Substitutions in a minibinder against an asparaginase-like protein

The target is N(4)-(beta-N-acetylglucosaminyl)-L-asparaginase-like isoform X3 from Sauria, or possibly one domain of it: MAAAAGTWGFSLPAVERMRQRLLRGGLATDCLQEAMADIENDEETGVFVVGRGGYPNKDGIIQCDAAIMEGQPGRFGAVAALHGIGTPLAVARKVMEETPHSFLVGDGAVAFAKDQGFVVEDNSSLMSKKSTEAYQKYLETKKTLKKHDTLGLIALDIYGNITVGKREQHRPESGSDFMPALCQMQMLLVDCVGPHLQLMGGSSDACLLGGKRKHDMRQQPSGSFYLWVSL

The 83-residue starting binder, our first template, is: SSEDIQKVLLILMLLRYLVFDKADKEEKIEFASENMEAMYIILGGDKEAAIAVYEAQAKQYLKDNGEKPEDVEAFAKVKKEFS

Backbone model:
């Protein structure tokens, strides 16, 4: 069995990318990172305030928080306040795989990313037209746009591995529960405890938008999540 | 297999943490309703089990947010519509 899930309606392209790779025997972590990078590098994600083209902080800087967790071998990596990087989740994966620290912040995270071969970009190259317009609107009104600036993805591969990835714009005043939520999710992921229930007799792929199937995702995103399961 | 169902249930629990980090009240209620519908499908139409998951999520939300009467009514309405 394989499964893919993503938060908010704009996650569907990432869920579909994970679905295709998972059905071809891709590993959960690889499929999740590739799908996240697709969203992070899509300038149109500025519509959804996530990734490259996302909303800057009050100083006009794109800063990101990202984390990745594996259930087996039960490890994680995270970065916070990471600037200059187009694919923050990929850096979080390197933290998980290449360091004993599990969590790097700010300039330390940027230095690590550079050491791992990531290109550190000028802030202007991470900004889109929509990012710039949103920042100019903020300067005029002093009101932050209230849209989701986070993307969560989950992948289950055919080998039984589960990986969780999260990426968000860093907003110090938002009061993010980033680290406490990561700790709780890792405990659940490692424990794998759930109710014992009889399997649903089932057919092919299903994609659930807010618990419902969708056939065409060219429409405006809606609902709180997508879930696909290969039954 | 029952192991496969347990993994899907875990995915739905993990989605709660990913959504609730940034969701407002209305979005949390929407998620709880959507999660209940997904659980119903995954559990082979076990409505009682799906409602039990929904009520646990609603109870936790209400506890965390001061158990306001308008919130209690909102979650009860979603349960009634599903039933």
């Amino acid at each position: 069995m394989a499964a893919a899930a993503g938060t908010w309606g704009f996650s569907l392209p990432a869920v579909e990318r994970m679905r295709q790779r998972l059905l071809r025997g891709g590993l959960a972590t690889d499929c999740l990172q590739e799908a996240m990078a697709d969203i992070e590098n899509d300038e149109e994600t500025g519509v959804f305030v996530v990734g490259r083209g996302g909303y800057p902080n009050k100083d006009g800087i794109i800063q990101c928080d990202a984390a990745i967790m594996e259930g087996q071998p039960g490890r994680f990596g995270a970065v916070a306040a990471l600037h200059g990087i187009g694919t923050p989740l990929a850096v979080a994966r390197k933290v998980m795989e290449e360091t004993p620290h599990s969590f790097l912040v700010g300039d330390g995270a940027v230095a690590f990313a550079k050491d791992q071969g990531f290109v550190v970009e000028d802030n202007s190259s991470l900004m889109s037209k929509k990012s710039t317009e949103a920042y100019q609107k903020y300067l005029e009104t002093k009101k932050t746009l209230k849209k989701h600036d986070t993307l969560g993805l989950i992948a289950l591969d055919i080998y039984g591995n589960i990986t969780v990835g999260k990426r968000e714009q860093h907003r110090p005043e938002s009061g993010s529960d980033f680290m406490p939520a990561l700790c709780q999710m890792q405990m659940l992921l490692v424990d794998c405890v759930g109710p014992h229930l009889q399997l649903m007799g089932g057919s092919s792929d299903a994609c659930l938008l807010g618990g419902k199937r969708k056939h065409d995702m060219r429409q405006q995103p809606s609902g709180s999540f997508y879930l696909w399961v290969s039954l | 297999s029952s192991e496969d169902i347990q993994k899907v249930l875990l995915i739905l629990m993990l989605l709660r943490y990913l959504v609730f980090d940034k969701a407002d009240k209305e979005e949390k209620i929407e998620f709880a309703s959507e999660n209940m519908e997904a659980m119903y499908i995954i559990l082979g139409g076990d409505k009682e089990a799906a409602i039990a998951v929904y009520e646990a999520q609603a109870k936790q939300y209400l506890k965390d947010n001061g158990e306001k009467p308008e919130d209690v009514e909102a979650f009860a309405k979603v349960k009634k519509e599903f039933s």

The binder's first helix lies across target strands bearing I154, L156, F225 and L227, beside a target helix bearing M185 and L188. The following loop and second helix reach target W8, K166 and S224. All structures and binding outcomes here are computed, not measured.

The first mutant combines D4->Y, I11->Y and F31->W. Binder D4 touches target M1, I11 touches I154 and L156, and F31 touches S224 and F225. This variant is predicted to bind far worse. No reliable pose emerges; the larger rings may crowd the interface.

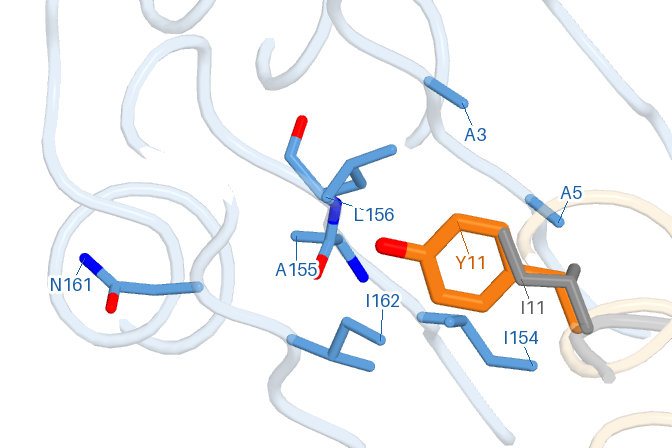
I11->Y near target I154 and L156, with the old side chain gray, the new one orange and target residues blue. These views use one predicted model apiece and draw its polar contacts as dashes; a bond that most other predictions lack is treated as absent in the text.

Next come K7->E, L12->Q and E27->L. K7 rests on target L156 and I162 and hydrogen-bonds to the G160 backbone, L12 meets F225 and L227, and E27 touches W8 and hydrogen-bonds to H148. With these engineered in, the target is expected to find a much looser partner. The pose changes: E7 moves to M1 and L197, while Q12 and L27 only graze the target. Glutamine probably suits L12's oily surroundings poorly.

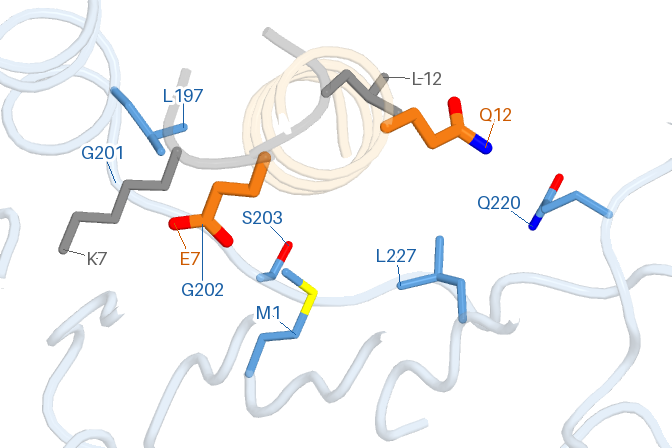
K7->E and L12->Q, with target M1, L197 and L227.

L12->V, L15->K and E27->Y revisit two of those positions and add L15, which lies against target A5, I154 and F225. According to the prediction, the binder holds the target far worse. It finds no dependable pose, and burying lysine's charge is one plausible cause.

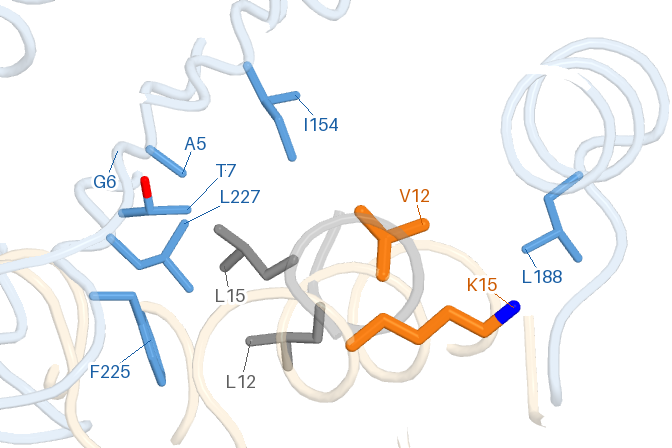
L15->K and L12->V overlaid on the template's pose, with target I154, F225 and L227.

L12->I is paired with V19->W, where valine sits against target T7 and W8. Swap these in and the modelled binder ends up much weaker. W19 adds F225, but the pose shifts, I12 moves to L208, L209 and G210, and binder L15 loses I154. Shape seems to matter as well as hydrophobicity.

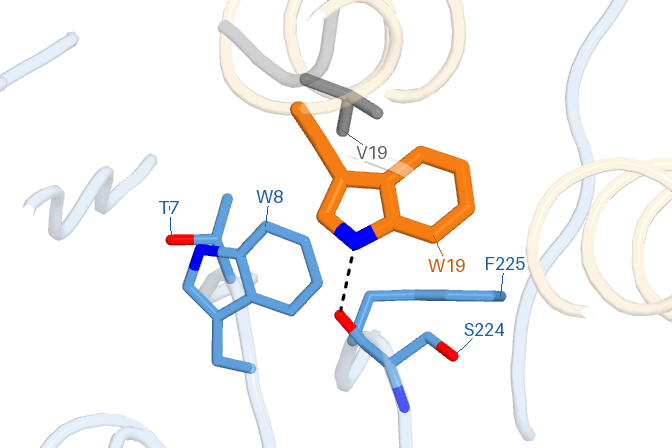
V19->W, with target T7, W8 and F225.

Now take S2->N, which replaces a serine grazing target L199, with L12->F and E27->R. Predicted binding deteriorates sharply. N2 has no stable contact, and F12 keeps leucine's partners. R27 gives up the H148 hydrogen bond and forms a salt bridge with D149, though close to positive K147, which may offset the gain.

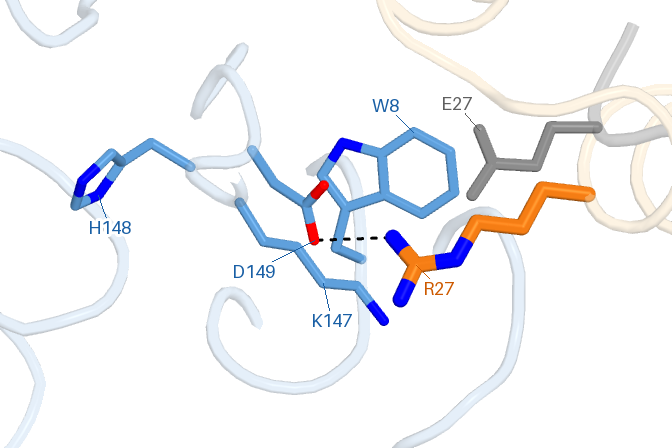
E27->R, with target W8, K147, H148 and D149.

L18->G comes with F31->Q. L18 nestles among target T7, G152, I154, V164, K166 and M185, while F31 leans on F225. This variant's computed interface is far poorer, with no settled pose. Glycine likely empties the pocket and loosens the helix, while glutamine removes aromatic packing.

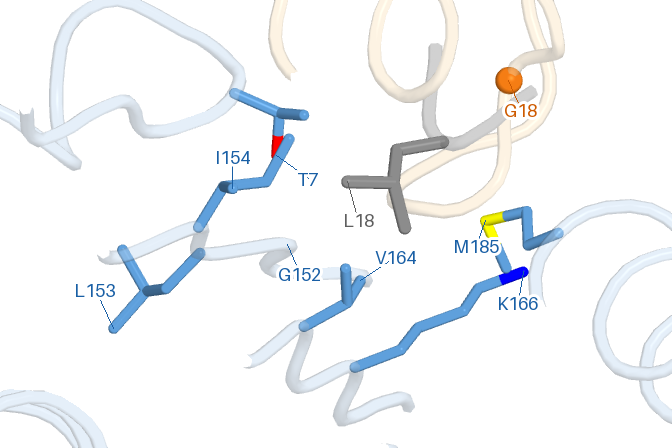
L18->G overlaid on the template's pose, with target T7, I154, V164 and M185.

I11->K, V19->A and I42->T alter side chains that meet target I154, meet W8 and brush M200, respectively. If they are introduced, the predicted partnership is much looser. No pose is trustworthy, perhaps because a charge faces a nonpolar strand and alanine covers less of W8.

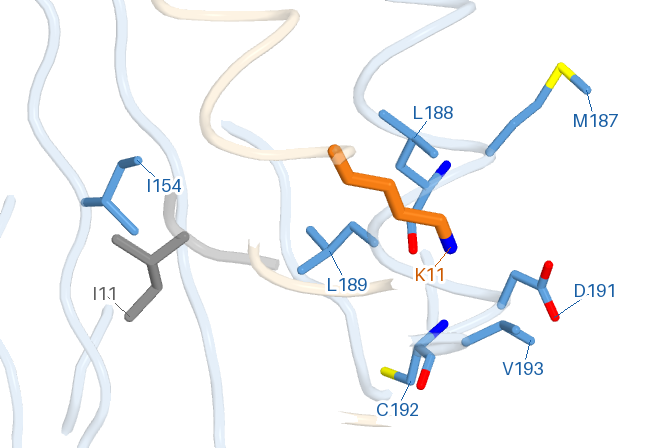
I11->K overlaid on the template's pose, with target I154, L188 and C192.

D4->V, K7->V and R16->P all fall in the first helix. D4 touches target M1, K7 bonds to G160, and R16 has no lasting target contact. The prediction is that this binder holds the target better, and it becomes the template. In a shifted pose, V4 meets M1 and L231, V7 meets M1 and L156, and binder K22 forms a salt bridge with D149. Valine may suit the nonpolar M1 patch better than aspartate. Proline usually disrupts helices and makes no steady contact here, so its role is unexplained.

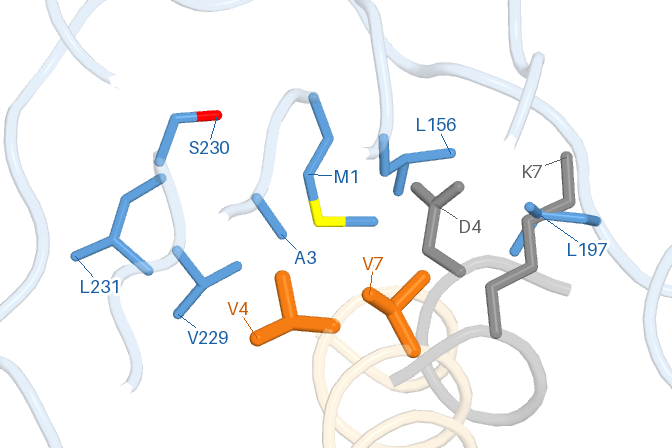
K7->V and D4->V, with target M1, L156 and L231.

D21->N and E34->L remove a salt bridge to target K166 and hydrogen bonds to S224, respectively. Swapping them in gives a much weaker binder in the model. N21 hydrogen-bonds to K166 and D177, whereas L34 only rests on F225. Losing the polar contact at position 34 may contribute.

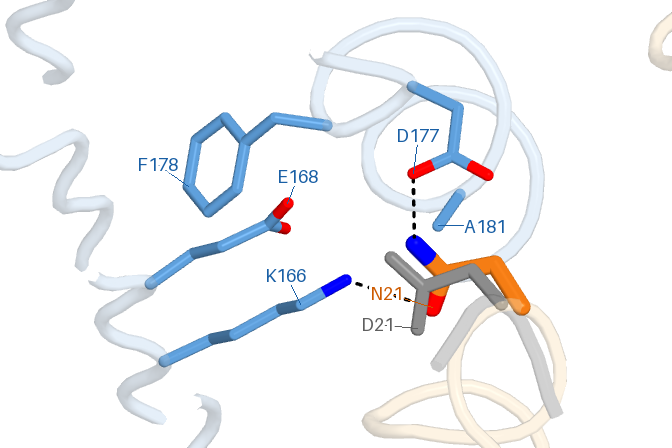
D21->N, with target K166, E168 and D177.

L10->Y replaces a contact with target V193, L18->A alters the pocket leucine, and E27->Y changes the partner of H148. Computed binding falls far below the template's, without a credible pose. As with glycine, a small residue at 18 probably leaves a cavity.

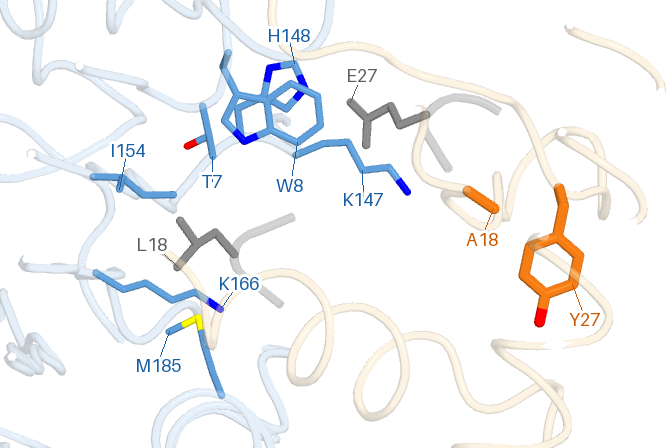
L18->A and E27->Y overlaid on the template's pose, with target W8, H148, I154 and M185.

V4->K, E27->L and F31->I change the residues facing target M1 and L231, W8 and H148, and S224 and F225. For this variant, the interface is predicted to be far weaker. K4 adds a bond to the S230 backbone, but L27 loses H148 and I31 loses F225. Either loss could outweigh the new bond.

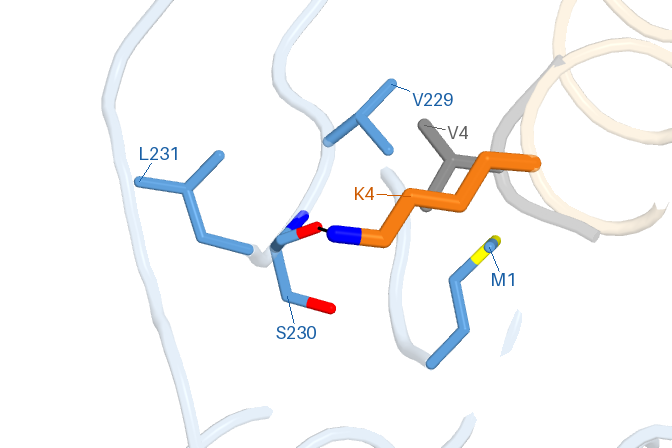
V4->K, with target M1, S230 and L231.

V4->E and V19->I replace the valines beside target M1 and L231 and beside T7 and W8. Engineer these in and the target should, by computation, find a much looser partner. E4 keeps only M1, while I19 keeps both neighbors. An acid may be unwelcome at 4, or the space at 19 may be tight.

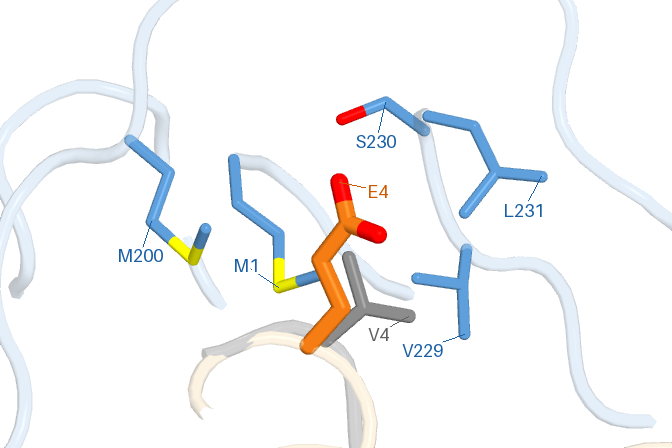
V4->E, with target M1, V229 and L231.

V7->K restores lysine where valine touches target M1 and L156, and M13->Q replaces a methionine skimming L188. According to the prediction, the pair improves the binder's hold, and this mutant becomes the template. K7 lies along L156 and I162 and regains the G160 backbone bond, while Q13 settles against L188. Lysine's nonpolar stem and polar tip plausibly suit this spot, though either substitution could be responsible.

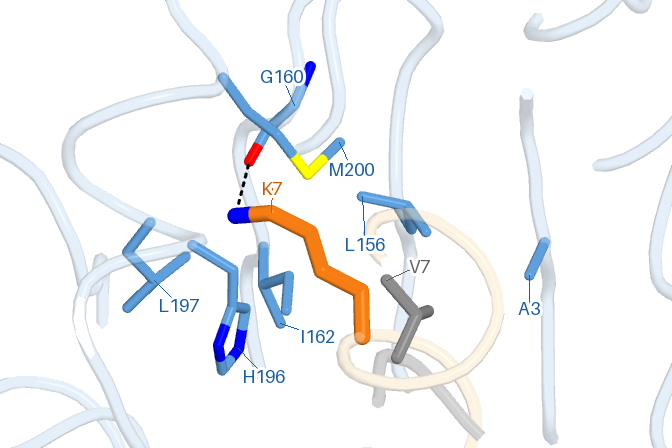
V7->K, with target L156, G160 and I162.

K22->F accompanies I41->V. K22 forms a salt bridge with target D149 and touches T150, while I41 grazes R213. Swap these in and predicted binding stays about level, so the template stands. F22 spreads over D149, T150, E168 and R171, and V41 meets L208. The new packing may compensate for the salt bridges lost at 22 and at neighboring D21.

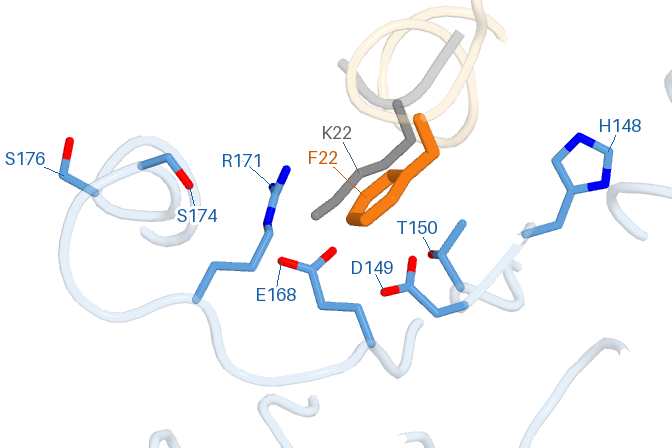
K22->F, with target D149, T150, E168 and R171.

Consider E3->F, at a position without steady target contact, together with L18->I in the pocket. Modelled binding holds roughly steady. F3 reaches P195, and I18 keeps T7, G152 and M185 but loses I154, V164 and K166. Isoleucine may retain enough bulk, or F3 may make up a deficit.

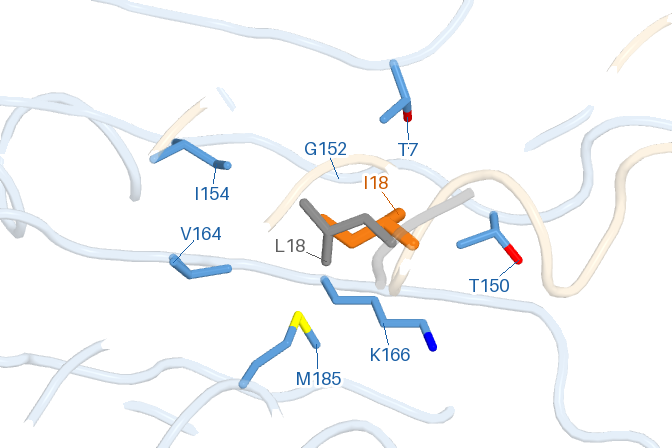
L18->I, with target T7, G152 and M185.

E30->G and E34->Q replace glutamates that hydrogen-bond to target S222 and S224, respectively. This variant is predicted to bind much like the template. G30 scarcely reaches the target, while Q34 bonds to the F225 backbone. Position 34 may need hydrogen bonding more than charge.

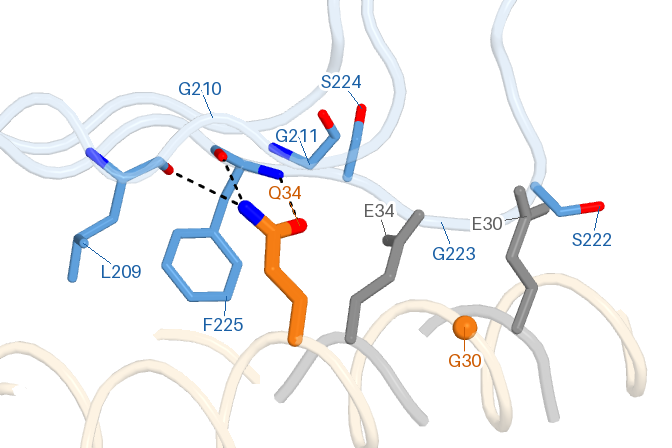
E34->Q and E30->G, with target S222, S224 and F225.

K22->Y again removes the partner of target D149, and D64->Y changes a third-helix residue touching Q184. With both built in, the target is expected to find an essentially unchanged partner. The pose shifts, Y22 hydrogen-bonds to K166 and E168, and Y64 stays against Q184. These bonds may stand in for the salt bridges lost at 21 and 22.

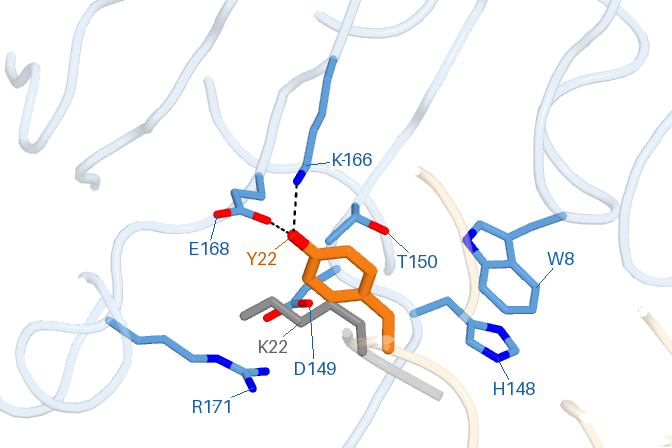
K22->Y, with target T150, K166 and E168.

V4->L and N65->Y replace a valine on target M1 and an asparagine brushing Q184. The prediction leaves the binder about as good at holding the target. L4 also reaches L231, while Y65 remains peripheral. Leucine apparently serves this nonpolar patch as valine does.

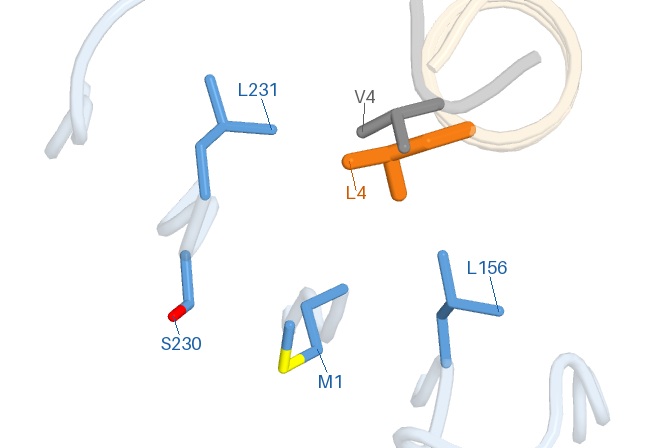
V4->L, with target M1, L156 and L231.

The best design carries D4->V, M13->Q and R16->P, with lysine back at 7. It has a confidently modelled interface and is predicted to bind far better than the start: SSEVIQKVLLILQLLPYLVFDKADKEEKIEFASENMEAMYIILGGDKEAAIAVYEAQAKQYLKDNGEKPEDVEAFAKVKKEFS

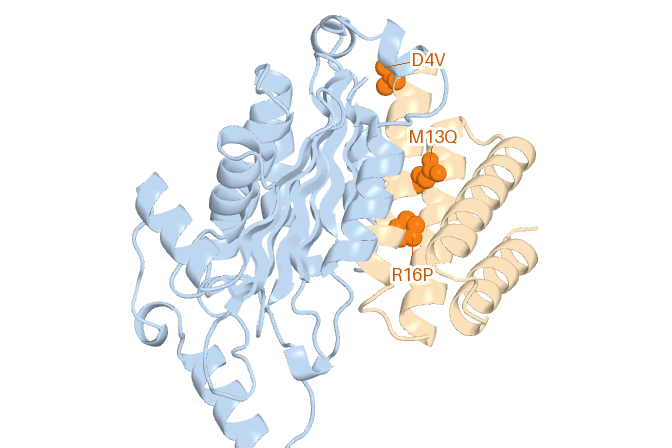
The final complex, with the target pale blue, the binder pale orange and side chains that differ from the start as orange spheres.

The predictions favor a nonpolar face on the binder's first helix: I11 and L15 against target I154, L12 against F225 and L227, L14 and Y17 against M185 and L188, leucine or isoleucine in the pocket at 18, and V19 beside W8. Around it they favor valine or leucine at 4, lysine at 7 reaching the G160 backbone, E27 at H148, F31 on F225, and glutamate or glutamine at 34. Glutamine at 13 and proline at 16 accompany gains, while 22 accepts lysine or an aromatic ring.

They argue against charge at 4, 11 or 15, tiny side chains at 18, and the replacements tried at 12, 19, 27 and 31. Because every mutant combines substitutions, these preferences for individual positions remain inferences.